The target was a bacterial PsbP C-terminal domain-containing protein.

Target sequence: MQKIKYILVFIFVLSLCKYSFSQKGFEFTDDSYKFKITFSEGWQKPKTEETDNKDVKSYNFSKKNDSSNTIMILAFKFQTIKKLDDFIYVLEKDASLNIPPKSGDFASMDAGNYEYKSVMYKDKNFTELIYYYVTKVEKAEENYAYMIRLISSKYNTKIENSFKDIVNSFKPQIQ

Starting nanobody, numbered sequentially along the chain: EVQLVESGGGLVQAGGSLRLSCVASGIGASTEFMAWYRQPPGNERDWVATILLSLTSYADSVKGRFTVSRDNAKNTLYLQMNSLEPEDTATYYCWDVESDIWGQGTLVTVSS

Computed backbone of the complex, before any changes:
């Protein structure tokens, strides 16, 4: 009985440890800004800042032992539906964001109750892949917008694929 | 339709202050996503500040001297301008990003 009990406890502990530690990445969920995103191994919980009115929040994700790659999210809580191209235009013009020059053309996706565009930006020091999202839920009290910046000083195809795996897991949690 | 009316411009000496107002009205009007621009005499319209909910952004030339704010109850956008310089002389416009509507502008003249 005691030997069987330790075997069952050991199996449960291994299963719990596997569940806790074999999830080599993590899923980040924000219930207030209505999104989830899954990070691969090595990424850490974000540093966050939120405005006093709780209508804008920033998330800065860093990778352990890797100063060359950063993922930043800026989330907005609007009372009305915003046009994606207007959202992009204003953010691209905001010099305080320090976005490098645009490189290439927008790729677009319309998922019905949200849509997004993405494009690459780069200069001699950094490459950024940026995704811009707006939600389009009619009759909702709130709609959301997001800017996801995937930033690398060592951008290559391996880094690009890693970033796309992460950002492709991003999903607005809207009705 | 959205209508924007700027006010509060005038003549002020260098080092002085002014507060501009932009009142938004009409169906679909809001202050959630707006900007201030200015047009110096004989020049193109330049970006001054953006408000995106509680996120505020400023051109380097005005950072630390100008502050944008909003009063949602009055549907009004403000631009507080301190430590004014002659180079701040311009017609100031508010812009509603969603409707692409501009106000008529209010003239600010800063004398040395």
């Amino acid at each position: 009985m005691q030997k069987i009990k330790y075997i069952l406890v050991f199996i449960f502990v291994l299963s719990l440890c596997k569940y806790s530690f074999s999830q080599k990445g993590f899923e980040f969920t924000d219930d207030s800004y209505k999104f989830k995103i899954t990070f691969s191994e090595g990424w850490q919980k974000p540093k966050t800042e939120e405005t006093d009115n709780k209508d804008v929040k920033s998330y800065n994700f860093s990778k352990k032992n890797d100063s060359s790659n950063t993922i930043m999210i800026l989330a907005f809580k609007f009372q009305t539906i915003k046009k994606l191209d207007d959202f992009i235009y204003v953010l691209e013009k905001d010099a305080s964001l320090n976005i490098p020059p645009k490189s290439g053309d927008f790729a677009s996706m319309d998922a019905g109750n949200y849509e997004y565009k993405s494009v690459m930006y780069k200069d001699k020091n950094f490459t950024e892949l940026i995704y811009y999202y707006v939600t389009k839920v009619e009759k909702a009290e709130e709609n959301y917008a997001y800017m996801i910046r995937l930033i690398s000083s060592k951008y290559n195809t391996k880094i690009e694929n890693s970033f796309k795996d992460i950002v492709n897991s991003f999903k607005p949690q809207i009705q | 339709e959205v209508q924007l009316v700027e006010s509060g411009g005038g003549l002020v000496q260098a080092g002085g202050s002014l507060r501009l107002s932009c009142v938004a009205s009409g169906i679909g009007a809001s202050t959630e996503f707006m900007a201030w621009y200015r047009q110096p005499p004989g020049n193109e319209r330049d970006w001054v500040a953006t408000i995106l909910l509680s996120l505020t952004s400023y051109a380097d030339s005005v950072k630390g001297r100008f502050t944008v704010s909003r009063d949602n109850a009055k549907n009004t956008l403000y631009l507080q301008m301190n430590s004014l310089e002659p180079e701040d002389t311009a017609t100031y416009y508010c812009w509603d990003v969603e409707s692409d509507i501009w106000g008529q502008g209010t003239l600010v003249t800063v004398s040395s």

All structures and binding outcomes here were predicted from modelled complexes, not measured.

Trial 1 made L53R+S54Y in CDR2, and the binder was predicted to bind far less tightly than the template (the best design so far, here the starting nanobody). The binder's L53 had rested against the target's D55, V56, F76, K77 and F78, while its S54 had hydrogen-bonded to the target's N53 and D55. The variant had no reliable pose. A charge on a largely hydrophobic patch or a bulky ring in a small polar site could have been responsible.

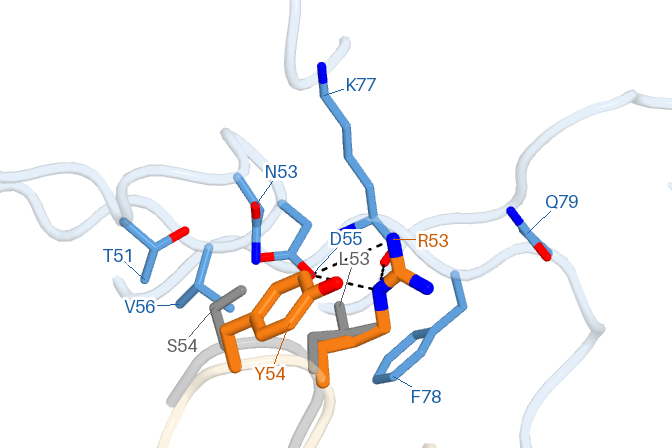
L53R+S54Y near target T51, N53, D55 and F78, with old side chains gray, new ones orange and target residues blue. These views use one predicted model apiece and draw its polar contacts as dashes; the text follows the consensus of the predictions, so the two can differ.

With T31L+L53P+E98D in trial 2, predicted binding suffered. Proline at binder position 53 kept the target's D55 and F78 but no longer reached V56, F76 or K77, and the binder's framework R70 lost its salt bridge to target D55. In CDR3, D98 preserved the salt bridge to target K82, while CDR1 position 31 made no lasting contact before or after. The reduced coverage by proline seemed the likeliest cost.

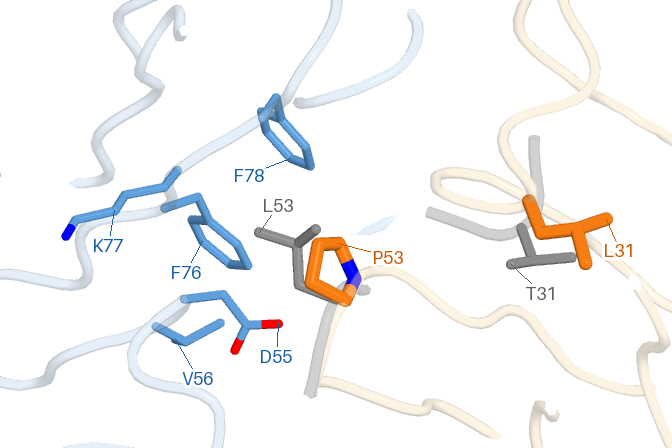
L53P+T31L with target D55, V56, F76, K77 and F78.

The E32V+S54G+L55H variant of trial 3 was computed to bind much less strongly than the template and found no dependable pose. The binder's E32, in CDR1, had lain against target F78, Q79 and K82, hydrogen-bonding to T80 and the Q79 backbone and forming a salt bridge with K82. Valine could supply none of those polar bonds. Glycine also removed the binder's S54 hydroxyl, and histidine put a polar ring where its L55 had met target V56 and F76.

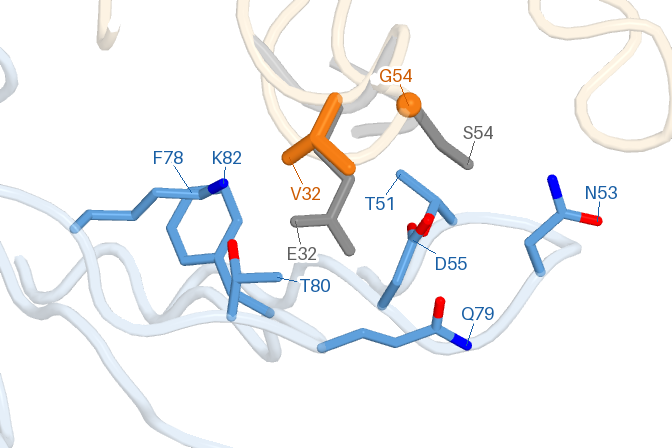
E32V+S54G overlaid on the template's pose, with target N53, D55, Q79, T80 and K82.

Following S30F+E32G+L53F in trial 4, the binder was expected to hold the target far less tightly. Its S30 had only grazed target K82, but glycine stripped away the E32 carboxylate, and phenylalanine replaced a leucine fitted against the target's strands. No convincing pose emerged to separate these effects.

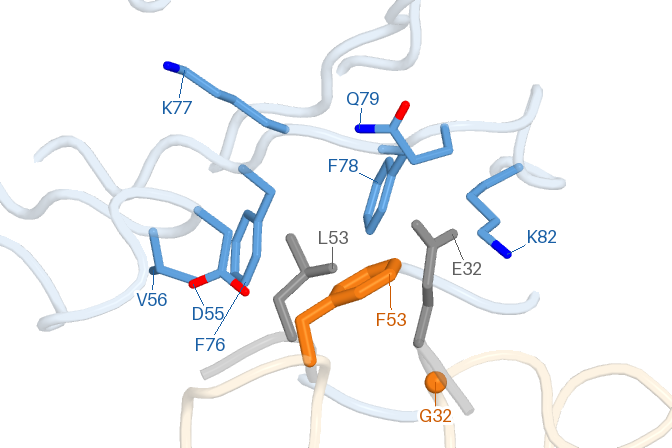
L53F+E32G with target V56, F76, F78, Q79 and K82.

Trial 5 combined F33S+L53F+V97A, and modelled binding weakened. The binder's F33 and V97 had covered a target helix, both touching D86 and V90 and F33 also reaching F87. Serine kept only V90, alanine merely brushed Y89 and V90, and the binder's F53 met just target F76 and F78. The pose shifted: the binder's W47 picked up target A95 and S96, and its W95 reached K93, but its E32 let go of F78 and Q79. Shrinking the side chains over the helix may have let the binder slide.

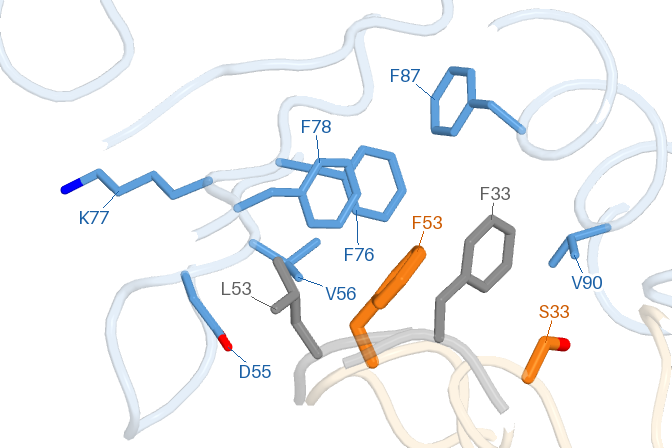
L53F+F33S with target F76, F78, F87 and V90.

For E32S+V97R in trial 6, predicted binding fell far below the template's, and the pose was uncertain. Serine lacked the reach and charge that the binder's E32 had used at target K82. Arginine might have paired with target D86, but it also brought a long, charged chain to where valine had sat against target V90.

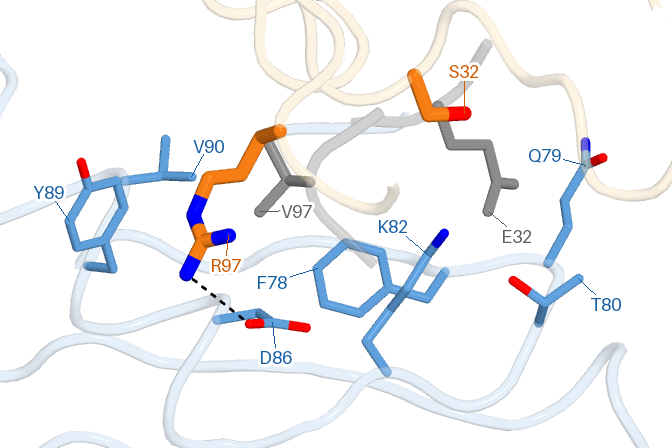
V97R+E32S with target T80, K82, D86, Y89 and V90.

After S54D+S57T in trial 7, the binder was predicted to bind less tightly. Its D54 hydrogen-bonded to target T51 and N53, but gave up serine's bonds to D55 and placed a negative charge beside that aspartate. Its T57, also in CDR2, still touched target D94 but lacked the hydrogen bond S57 had made. Charge repulsion and the lost bonds plausibly outweighed the new contacts.

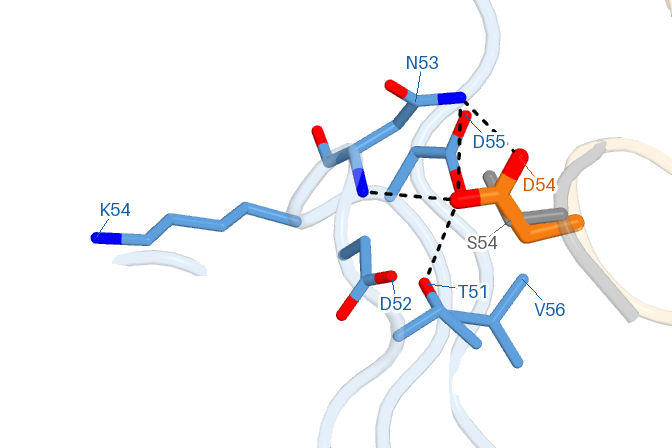
S54D with target T51, N53 and D55.

With S54L+S57T in trial 8, computed binding dropped sharply, and no trustworthy pose remained. Trial 7 had shared S57T and lost less, so leucine appeared to suit binder position 54 even less than aspartate. Its side chain could not hydrogen-bond to the target's polar loop at N53 and D55.

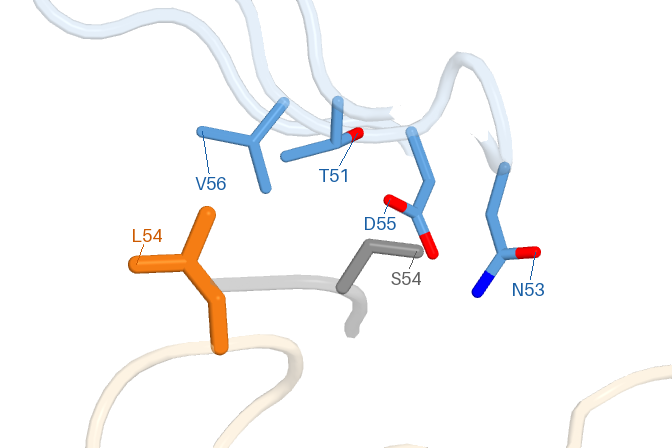
S54L with target T51, N53, D55 and V56.

Trial 9's S54N+L55H+E98R variant was expected to bind much more weakly than the template and could not be placed with confidence. Arginine turned the binder's E98, a salt-bridge partner of target K82, into a like charge. The other swaps enlarged the binder's S54 beside target D55 and made its L55 more polar against V56 and F76, so any of them could have contributed.

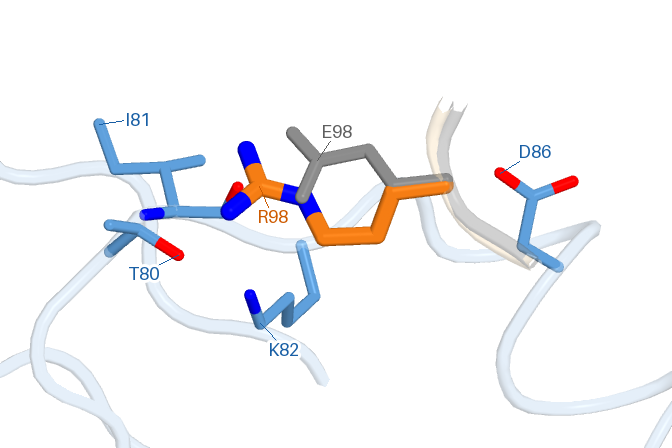
E98R overlaid on the template's pose, with target T80, I81, K82 and D86.

Following L55F+E98D in trial 10, the binder was predicted to bind far more tightly, and it became the template. Its F55 kept leucine's contacts with target V56 and F76 and extended to L74, L91 and L97, filling a hydrophobic pocket between strands and helix. Its D98 held the salt bridge to target K82 and also lay against that side chain. The gain came despite the binder's S57 losing its bond to target D94, its W95 leaving Y89 and its V97 leaving V90. The better-filled pocket was the likelier cause, though neither swap was tried alone.

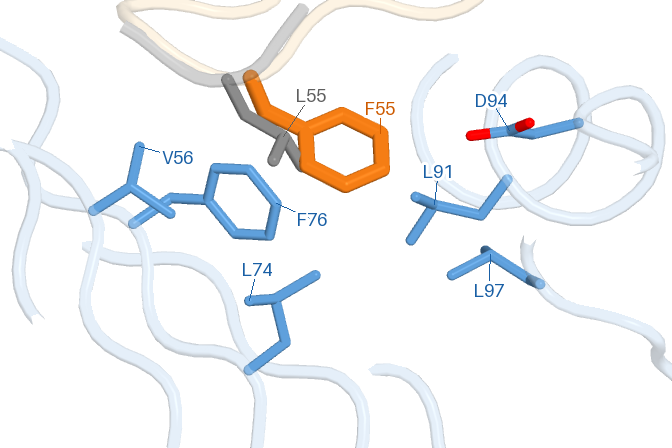
L55F with target V56, L74, F76, L91 and L97.

With F33M+L52I+S99N in trial 11, modelled binding improved, and all three swaps were carried forward. The binder's F33 had been touching target K82, D86, F87 and V90, whereas M33 met F78 and D86. In CDR2, I52 kept target F76 and F78 but dropped F87, and in CDR3 position 99 stayed clear of the target. The binder's S57 regained its bond to target D94, its W47 also met D94, and its S54 backbone bonded to D55. However, its F55 withdrew from target L91 and L97, and its T50 from V90. These mixed changes did not clearly explain the gain.

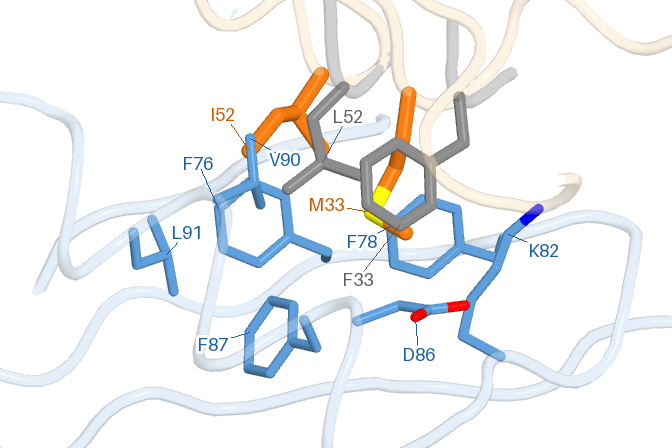
F33M+L52I with target F76, F78, D86, F87 and V90.

The E32N+F55E variant of trial 12 was computed to bind far less strongly than the new template. The binder's N32 only skimmed target K82, losing glutamate's salt bridge and hydrogen bonds. Its E55 kept target V56 but not L74 or F76, as might be expected of a charge at a hydrophobic pocket. The backbone bond from binder S54 to target D55 also disappeared.

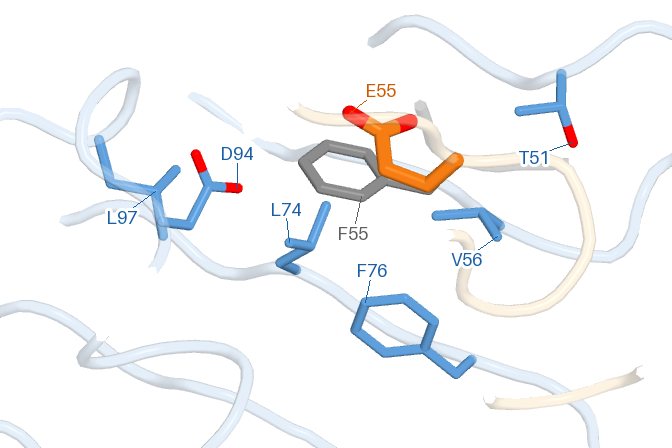
F55E with target V56, L74, F76 and L97.

After I52W+L53M+S57K in trial 13, predicted binding was much weaker, with no settled pose. The binder's I52 and L53 had both sat against target F76 and F78, and tryptophan may have been too large for that space. Lysine at binder position 57 offered target D94 an opposite charge in place of serine's hydrogen bond, but any benefit failed to rescue the combination.

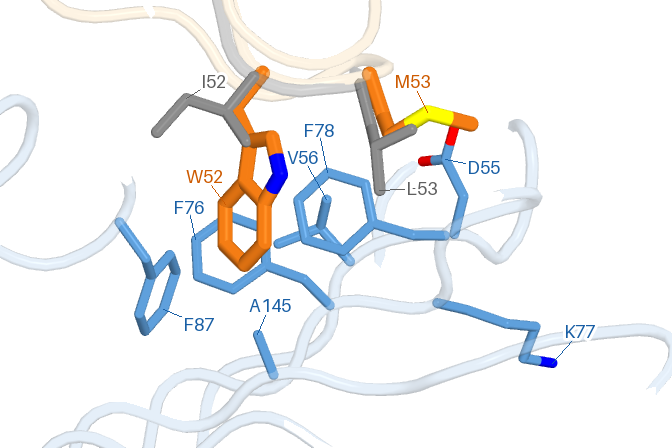
L53M+I52W overlaid on the template's pose, with target V56, F76, F78 and F87.

With S30R+L53E in trial 14, expected binding declined. The binder's E53 still touched target D55 and F78, but lost V56, F76 and K77 and set its charge close to D55. Its R30 remained peripheral, just grazing target Q79 and T80. An unfavorable approach between binder D98 and target D86 went away, but lost packing and new repulsion at position 53 probably mattered more.

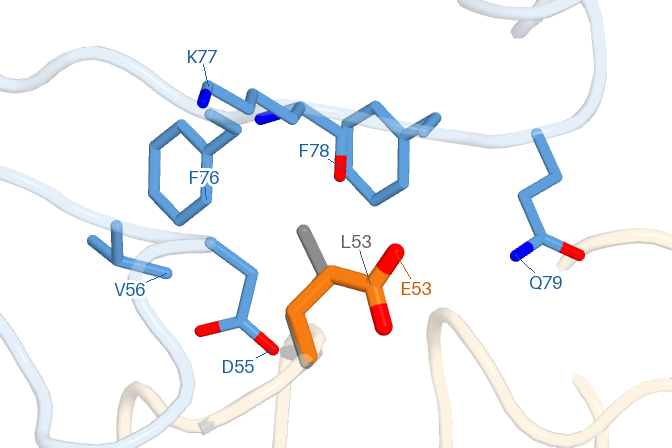
L53E with target D55, V56, F76, K77 and F78.

Trial 15's E32N+S57H variant was predicted to bind much less strongly than the template. The binder's N32 again gave up the network with target F78, Q79, T80 and K82, leaving only a faint touch on K82. Its H57 hydrogen-bonded to target S96 instead of D94, and its M33 gained V90. Every variant that replaced E32 had fared far worse, which suggested the glutamate was an anchor, although it was never swapped alone.

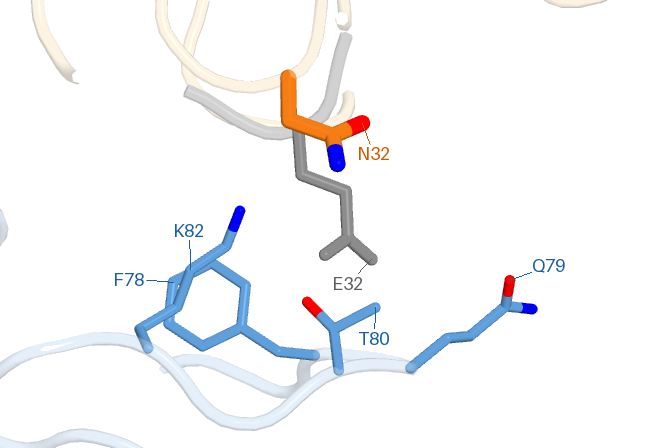
E32N with target F78, Q79, T80 and K82.

Following Y58W+V97Y in trial 16, the binder was expected to bind about as tightly as the template, which was retained. Its Y97 kept valine's contacts with target D86 and V90 and added a backbone hydrogen bond to K83, while W58 in CDR2 lost tyrosine's light touch on target S96. Elsewhere, the binder's M33 traded target F78 for V90, its W47 traded D94 for K93, its E32 gained a bond to the T80 backbone, and its S54 lost its backbone bond to D55. Gains and losses apparently balanced.

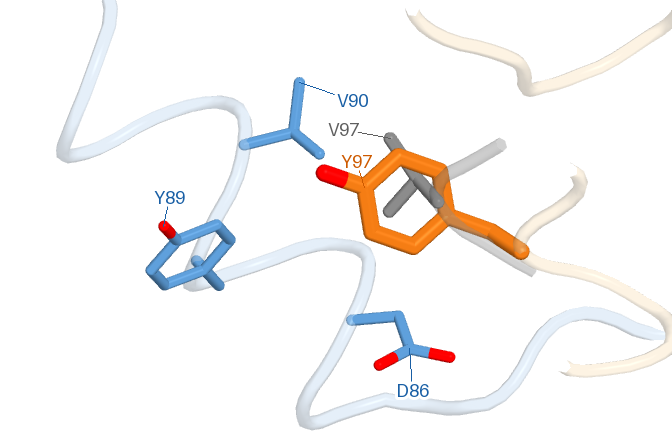
V97Y with target D86, Y89 and V90.

With T31L+T56I in trial 17, computed binding improved, and both swaps were kept. Neither binder position, in CDR1 and CDR2 respectively, made lasting contact with the target before or after. The binder's I52 newly reached target L91, so the loops may have settled differently, but direct contacts did not explain the result.

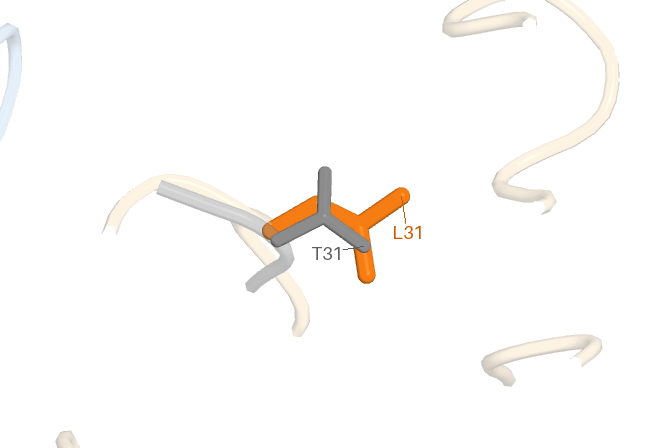
T31L, with no target residue close enough to be drawn.

The best design overall carried T31L+F33M+L52I+L55F+T56I+E98D+S99N. It had a confidently modelled interface and was predicted to bind far more strongly than the starting nanobody.

Final sequence: EVQLVESGGGLVQAGGSLRLSCVASGIGASLEMMAWYRQPPGNERDWVATIILSFISYADSVKGRFTVSRDNAKNTLYLQMNSLEPEDTATYYCWDVDNDIWGQGTLVTVSS

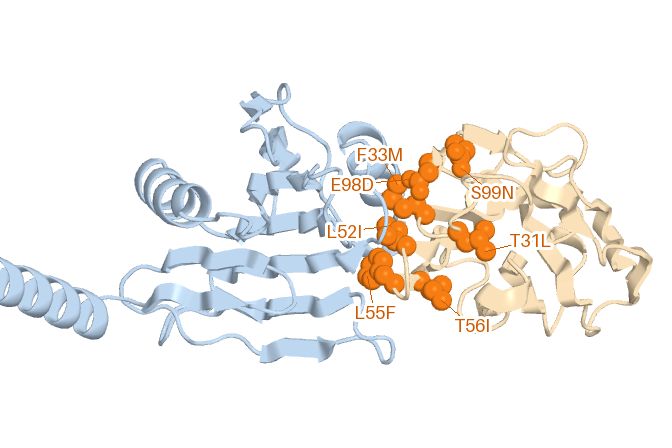
The final complex, with the target pale blue, the binder pale orange and side chains that differ from the start as orange spheres.

The predictions favored a hydrophobic center bordered by polar anchors, though combined swaps made each position's role an inference. At the center, CDR2 covered the target's V56, L74, F76 and F78 best with isoleucine at binder position 52, leucine at 53 and phenylalanine at 55. Over the target's helix at D86, F87 and V90, the favored residues were nonpolar ones such as the binder's M33 and V97, with tyrosine at 97 tolerated alongside Y58W. At the borders, the predictions favored the binder's E32 against the target's Q79–K82 loop, an acid at 98 for the same K82, and a small, neutral S54 bonding to target N53 and D55. The binder's S57 also suited target D94, although its hydrogen bond was not indispensable.

Designs fared worse in the predictions when they replaced the binder's E32, L53 or S54, set an acid beside target D55, put a polar or charged side chain at binder position 55, reversed the charge at 98, or shrank 33 and 97 together.